A site built from both helices and loops poses a mixed chemical problem: a binder must cover exposed hydrocarbon without stranding the polar groups beside it, which give up water when buried. The site here, on a TIR domain-containing protein from Archangium violaceum, set leucines, prolines and a tyrosine among glutamines and charged side chains. The binder was a nanobody (VHH). All structures and binding outcomes described here were computed rather than measured.

Target sequence: MVGRLLEVRLPAMSGDYQYDVFLSYRRKWPALDWVQNHFYQRLEGLLGEALPHPPRIFMDTREIETGQEWPLVLQEALKSSRCIVTVWSAEYFRSPWCVAELKSMLKREQLLGYRTESHPDRRLVYPVLFSDGKLLPDYTQGILYRDLREWSIPDPVFAQSKKIIGFHKEMMKLTEELSKLILEAPPWQDNWPIDIPEVSSATTIPVPRLP

Starting nanobody: DVQLVESGGGLVQAGGSLRLSCAASGFTSSDHIRYWGRQAPGKGREWVSGIDQDGSATAYASSVKGRFTISRDNAKNTLYLQMNNLKPEDTALYYCVKPAGDSDVFIHFVLYFFYWGQGTQVTVSS

Backbone model:
């Protein structure tokens, strides 16, 4: 939703999940390059080996343009995703849109009673730690994550390093765990909660033009 | 002090209906996601249904979906569970539940603690 000045209705859902995984990451170096060069292809390939169907992963590679309607595309994808994989870089938590994606799925978990006495091992949020996490917000406390900092090298040359074997083993463990989240996901419903970041409506500042 | 008082339980024949209520005090109910849970004889506690702060989003266990409806009246600090087409396997002690955590800012932070009411017994005879 784009503030109070524009009333944006969420689009009608398709009647089932469209994606197994919503891949949430900050589209800024170094996480962007790491996801595009190393993480996504291994996630997709190994998850395909772990699932009885081809994996459907939402990954928006386009930047959100100024004045464009970010919320509709990402909101629809998020509501239509069984779970979320979040790449926790320092810049991830500085993005209101990334935080909204994470919080929406955390609210879905809470609505379902996940991570409680009734469902202590059920989850929809699968975080990976990309960079040093001293800036982790309080609302992430108690959320288990997979620590990938040893392998968070964005440069393409990483694929030729000796570390790639360890990274592959970690990705195998990740995709095995993630496949369980996907297969155990609750039935789709059209009213999954969404936490939409507020867009500032307070500023109509004349922009200096033409020098 | 948080207090949760369930009512509306009873003995009912299979196919019947009951409406459970939970009167809450000691907190602002509209700040929290709320739940119904149940415990059948000899079984552990089972999550039944959840509802978000304004009632716009709900979720149900597969065993009750389509038959039970969770709702809330925030002006009265009251949570409801409408139970239709009851079956003998629905026999249980039903609890209303509140997460122990603070406001929406910490909704995921502390899901390890809950306040539970004393429960209201629902018995479904064949």

Numbering runs sequentially along each chain and follows no antibody scheme. In the starting model, the binder's CDR1 residues I33 and Y35 lay against target Q110. In CDR2, A57, T58 and A59 met target P193, Q189 and L111, respectively. Framework W47 covered target L112 and H119, and CDR3 residue F114 rested on target T116.

## Variant 1: Y35R and F106W

The computed binding call for Y35R in CDR1 with F106W in CDR3 was a loss against the starting design. Binder Y35 had leaned on target Q110 and hydrogen-bonded to its backbone, while F106 had no stable partner. The variant could not be placed reliably on the target. Trading a ring for a flexible, charged chain may have undone the Q110 contact, but neither replacement was tested alone.

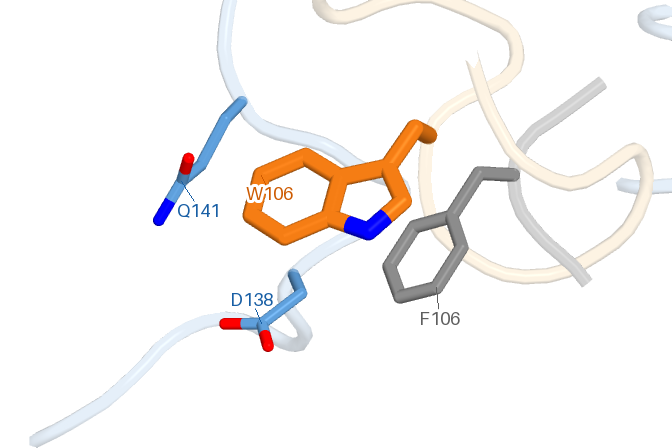
F106W near target D138 and Q141, with the old side chain in gray, the new one in orange and target residues in blue. In every panel, a dashed line is a polar contact in that particular model; the discussion ignores those that don't recur across predictions.

## Variant 2: V105F and F114L

Honestly, the CDR3 double mutant V105F and F114L looked like a large improvement in predicted binding. Binder V105 had made no lasting contact, whereas F105 reached target Y139, plausibly because a ring offers a tyrosine more surface. Meanwhile L114 gave up the contact F114 had made with target T116. The credit could not be divided, and both replacements were carried forward.

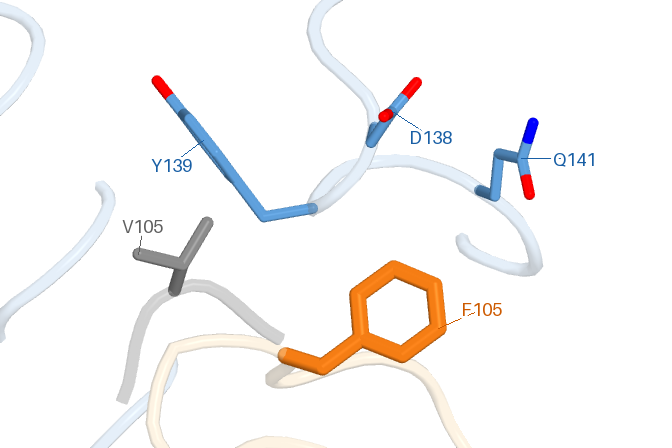
V105F near target D138, Y139 and Q141, with the old binder laid onto the new pose.

## Variant 3: A57D

Carrying A57D in CDR2, the binder was predicted to bind far worse than the best design so far. The alanine's methyl group had sat against target P193, and with aspartate no dependable pose emerged. A proline ring probably offered a carboxylate nothing in exchange for its lost water.

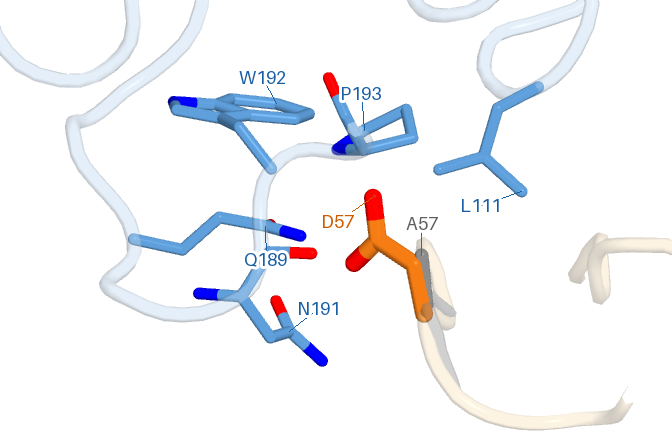
A57D near target L111, W192 and P193, with the variant laid onto the earlier pose.

## Variant 4: F109D

Predicted binding after F109D in CDR3: sharply reduced. Binder F109 had held no consistent target contact, and the variant's placement was uncertain, so contacts did not explain the loss. The ring may have helped to shape the loop, or a charge may have been unwelcome there.

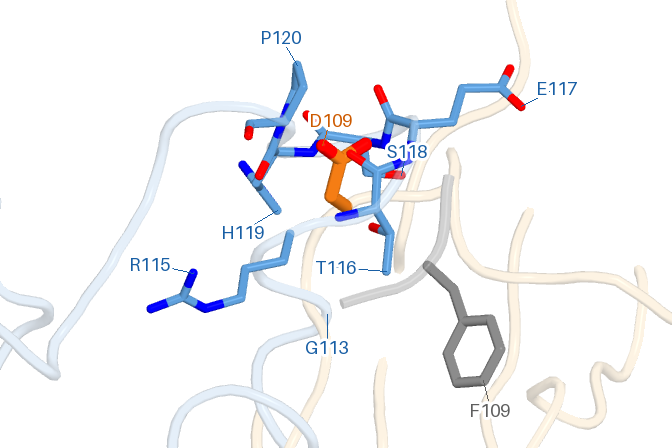
F109D near target R115, T116 and E117, with the variant laid onto the earlier pose.

## Variant 5: Y35D and F113L

For Y35D in CDR1 with F113L in CDR3, the computed binding call was a heavy loss. Binder Y35 had hydrogen-bonded to the backbone of target Q110 and lain against G113, while F113 had no regular partner. No convincing complex was found. Aspartate is much shorter than tyrosine and normally cannot donate a hydrogen bond, which made it the likelier cause, though F113L could have contributed.

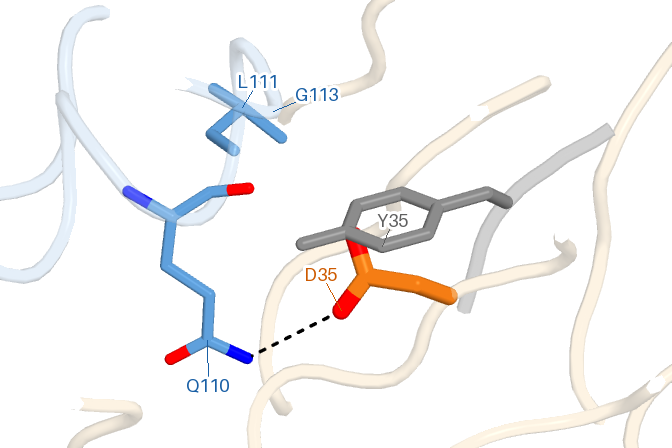
Y35D near target Q110, L111 and G113.

## Variant 6: I107R

The CDR3 mutant I107R looked like an improvement in predicted binding. Binder I107 had touched target Y139, yet R107 settled on no target residue, so the contacts left the gain unexplained. Arginine may simply have suited a water-facing position and let the loop rearrange. It joined V105F and F114L in the best design so far.

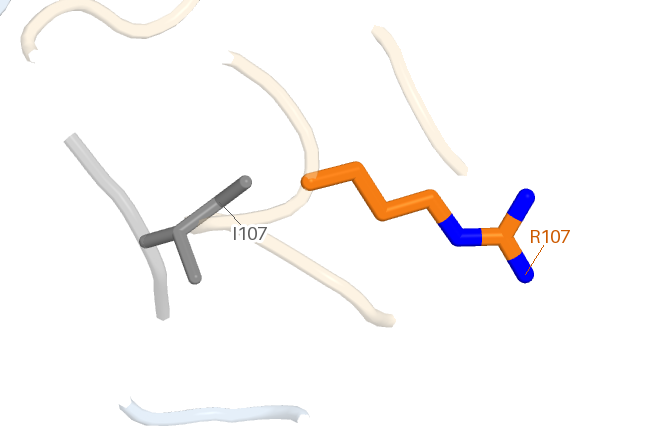
I107R, with the old binder laid onto the new pose and no target residue close enough to draw.

## Variant 7: F106W and V110A

With F106W and V110A in CDR3, the binder was expected to bind about as well as the best design so far. Binder F106 had contacted target Y139 and I143; the larger W106 kept Y139 and exchanged I143 for K103 and L106. Binder position 110 only grazed target R115 and G142 either way, and Y35 stopped leaning on target Q110. Gains and losses may have cancelled, and neither replacement was kept.

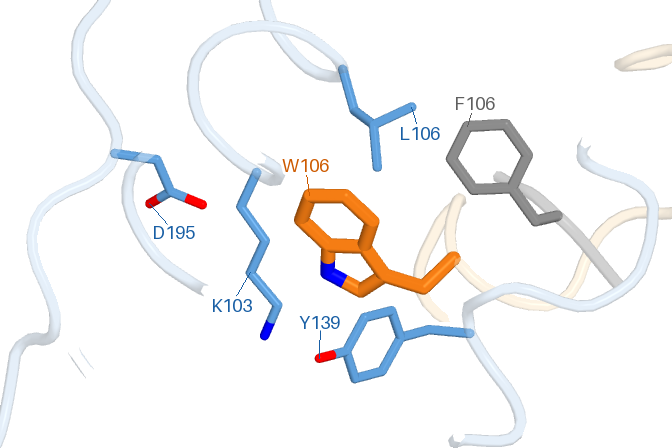
F106W near target K103, L106 and Y139, with the old binder laid onto the new pose.

## Variant 8: F105Q

Modelled binding after F105Q in CDR3: reduced. By this stage binder F105 lay against target Q110, and glutamine found no steady contact in its place. A flat ring probably covered that side chain better than a flexible, well-hydrated amide could.

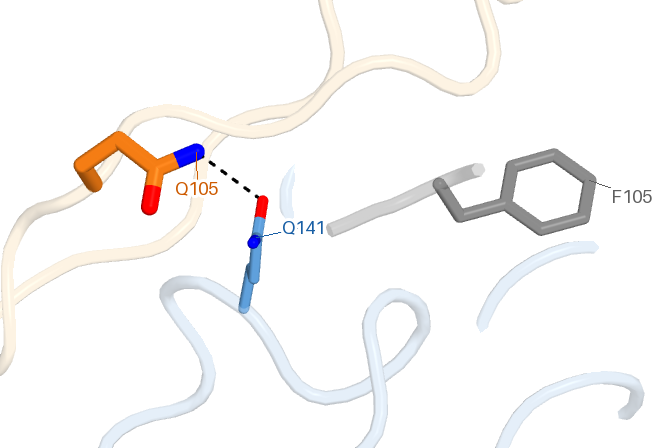
F105Q near target Q141, with the old binder laid onto the new pose.

## Variant 9: T58H

The predicted binding call for T58H in CDR2 was a loss. Both residues hydrogen-bonded to target Q189 through their own backbone, so the contacts gave no reason for it. Threonine's branched side chain may have supported the local backbone shape better.

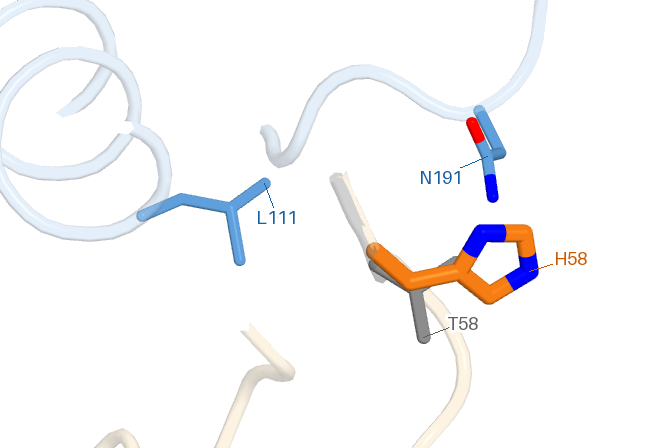
T58H near target L111 and N191.

## Variant 10: Y35F and A59R

Honestly, the mutant with Y35F in CDR1 and A59R in CDR2 looked like a long step backward in the predictions, with no trustworthy pose. Binder Y35 had touched target Q110 and G113, and phenylalanine lacked the hydroxyl for its hydrogen bond to the Q110 backbone. Binder A59 had nestled against target L111, an unpromising neighbor for a long, charged arginine. Either change could have been responsible.

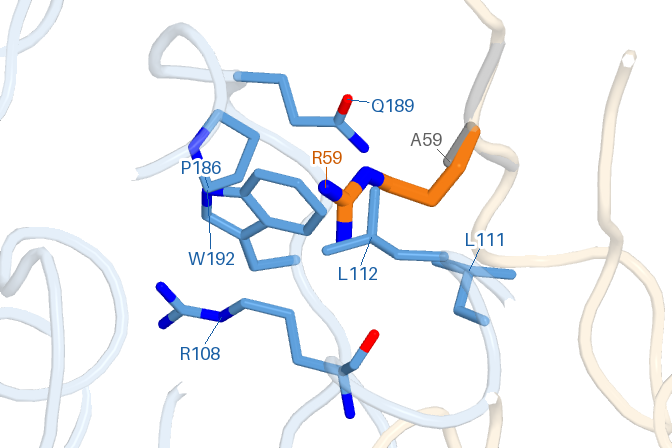
A59R near target R108, L111 and L112, with the variant laid onto the earlier pose.

## Variant 11: G50Y and A57L

Carrying G50Y and A57L in CDR2, the binder was predicted to bind much worse than the best design so far. Binder G50 had just brushed target L111, and A57 had met P193. The variant found no clear position on the target. Both replacements added bulk without charge, suggesting that room was short at one or both sites.

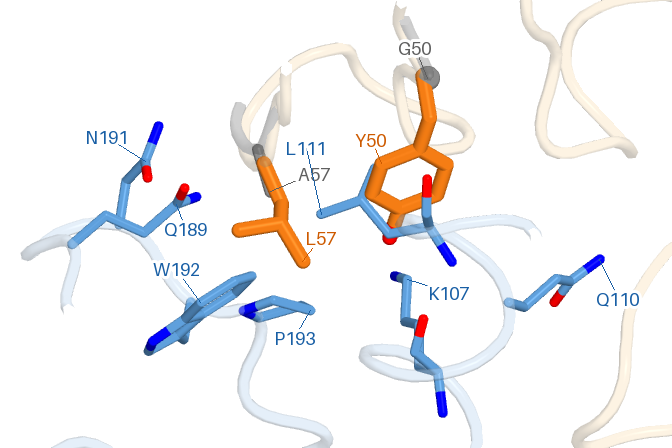
G50Y and A57L near target Q110, L111 and P193, with the variant laid onto the earlier pose.

## Variant 12: T58H and L114E

Computed binding after T58H in CDR2 and L114E in CDR3: greatly reduced. Binder H58 kept the backbone bond to target Q189. Binder L114 had by now rested on target T116 and E117, whereas E114 touched only T116, adding a hydrogen bond to it. Elsewhere, binder Y35 lost its hold on target Q110, and framework W116 lost its hydrogen bond to target E117. The pair fared worse than T58H alone, which implicated the glutamate, perhaps through repulsion from E117.

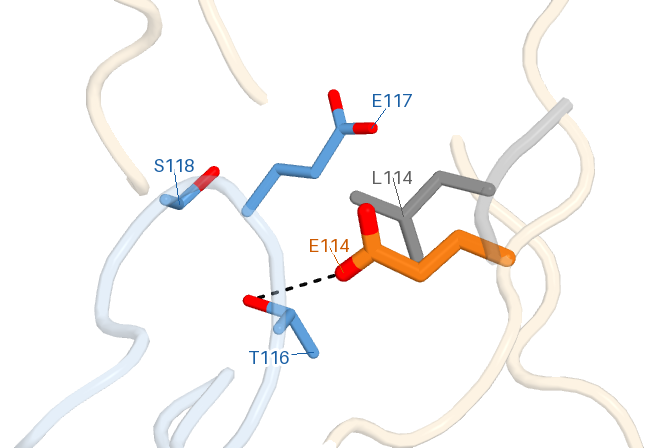
L114E near target T116, E117 and S118.

## Variant 13: V110P and L114Y

The modelled binding call for V110P with L114Y, both in CDR3, was a large loss. Binder V110 had skimmed target R115 and G142, while L114 had lain on T116 and E117. No reliable pose remained to inspect. Proline might have distorted the loop, or tyrosine might have fitted poorly in leucine's place.

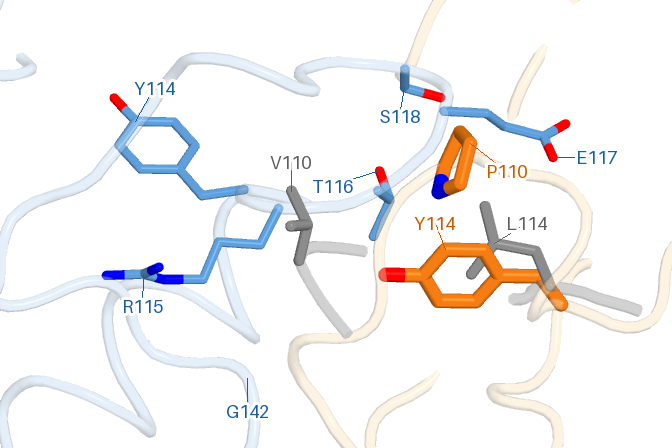
V110P and L114Y near target R115, T116, E117 and G142, with the variant laid onto the earlier pose.

## Variant 14: S56K and F105Y

The mutant with S56K in CDR2 and F105Y in CDR3 looked like a step backward in predicted binding. Binder position 56 scarcely reached target N191 before or after. Y105 kept the ring's contact with target Q110 and added L106. However, binder Y35 and W116 stopped packing against target Q110 and E117, respectively, and binder Q53 lost a hydrogen bond to target K107. Those losses may have outweighed the local gain.

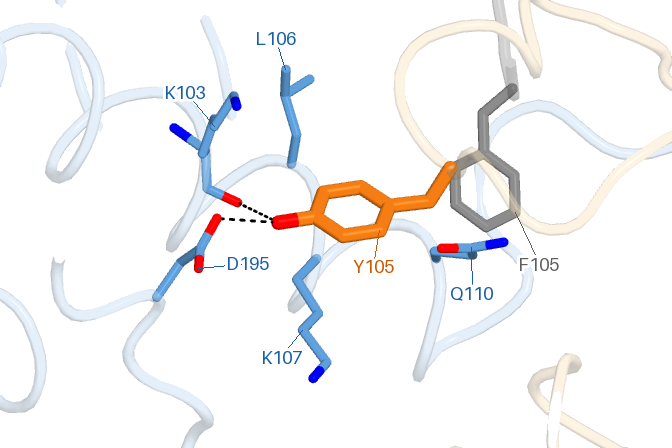
F105Y near target L106, K107 and Q110.

## Variant 15: I33V and F106P

Carrying I33V in CDR1 and F106P in CDR3, the binder was predicted to bind better than the best design so far. The shorter V33 kept target Q110 but released L111, and P106 gave up phenylalanine's contacts with target Y139 and I143. Binder V110 closed onto target G142, while Q53 lost its bond to target K107. Contacts alone did not account for the gain; proline may have stiffened CDR3 in a useful shape, though its effect was not isolated. Both replacements were kept.

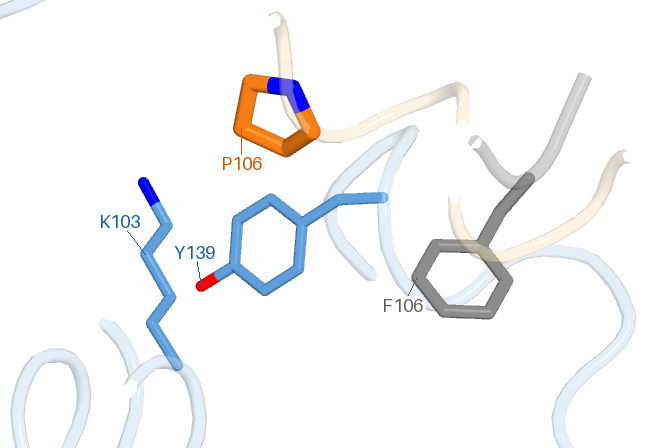
F106P near target K103 and Y139, with the old binder laid onto the new pose.

## What the predictions favored

Variant 15 was the best design overall. With I33V, V105F, F106P, I107R and F114L, it had a confidently modelled interface and was predicted to bind far better than the start.

Final nanobody: DVQLVESGGGLVQAGGSLRLSCAASGFTSSDHVRYWGRQAPGKGREWVSGIDQDGSATAYASSVKGRFTISRDNAKNTLYLQMNNLKPEDTALYYCVKPAGDSDFPRHFVLYFLYWGQGTQVTVSS

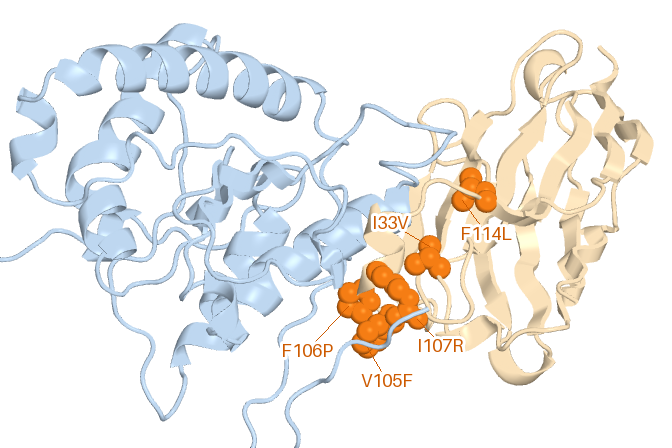
The whole final complex, with the target in pale blue, the binder in pale orange and side chains that differ from the start as orange spheres.

Around the target's helix, the predictions favored a tyrosine at binder position 35, bonding to the backbone of target Q110, with an aliphatic residue at 33 against Q110 and W47 over target L112 and H119. In CDR2 they favored small residues: glycine at 50, alanines at 57 and 59 against target P193 and L111, and threonine at 58, whose backbone bonded to target Q189.

In CDR3, the favored design put binder F109 on target L106 and Y139, V110 on G142, Y112 along R115 and T116, and L114 on T116 and E117. Target E117 also made hydrogen bonds with binder W116 and the Y112 backbone. Phenylalanine at 105, arginine at 107 and, alongside I33V, proline at 106 were favored even though they ended without steady target contacts.

The predictions argued most directly against aspartate at binder positions 57 and 109, histidine at 58 and glutamine at 105. Paired replacements also cautioned against changing Y35, enlarging the small CDR2 residues, or placing glutamate at 114 beside target E117.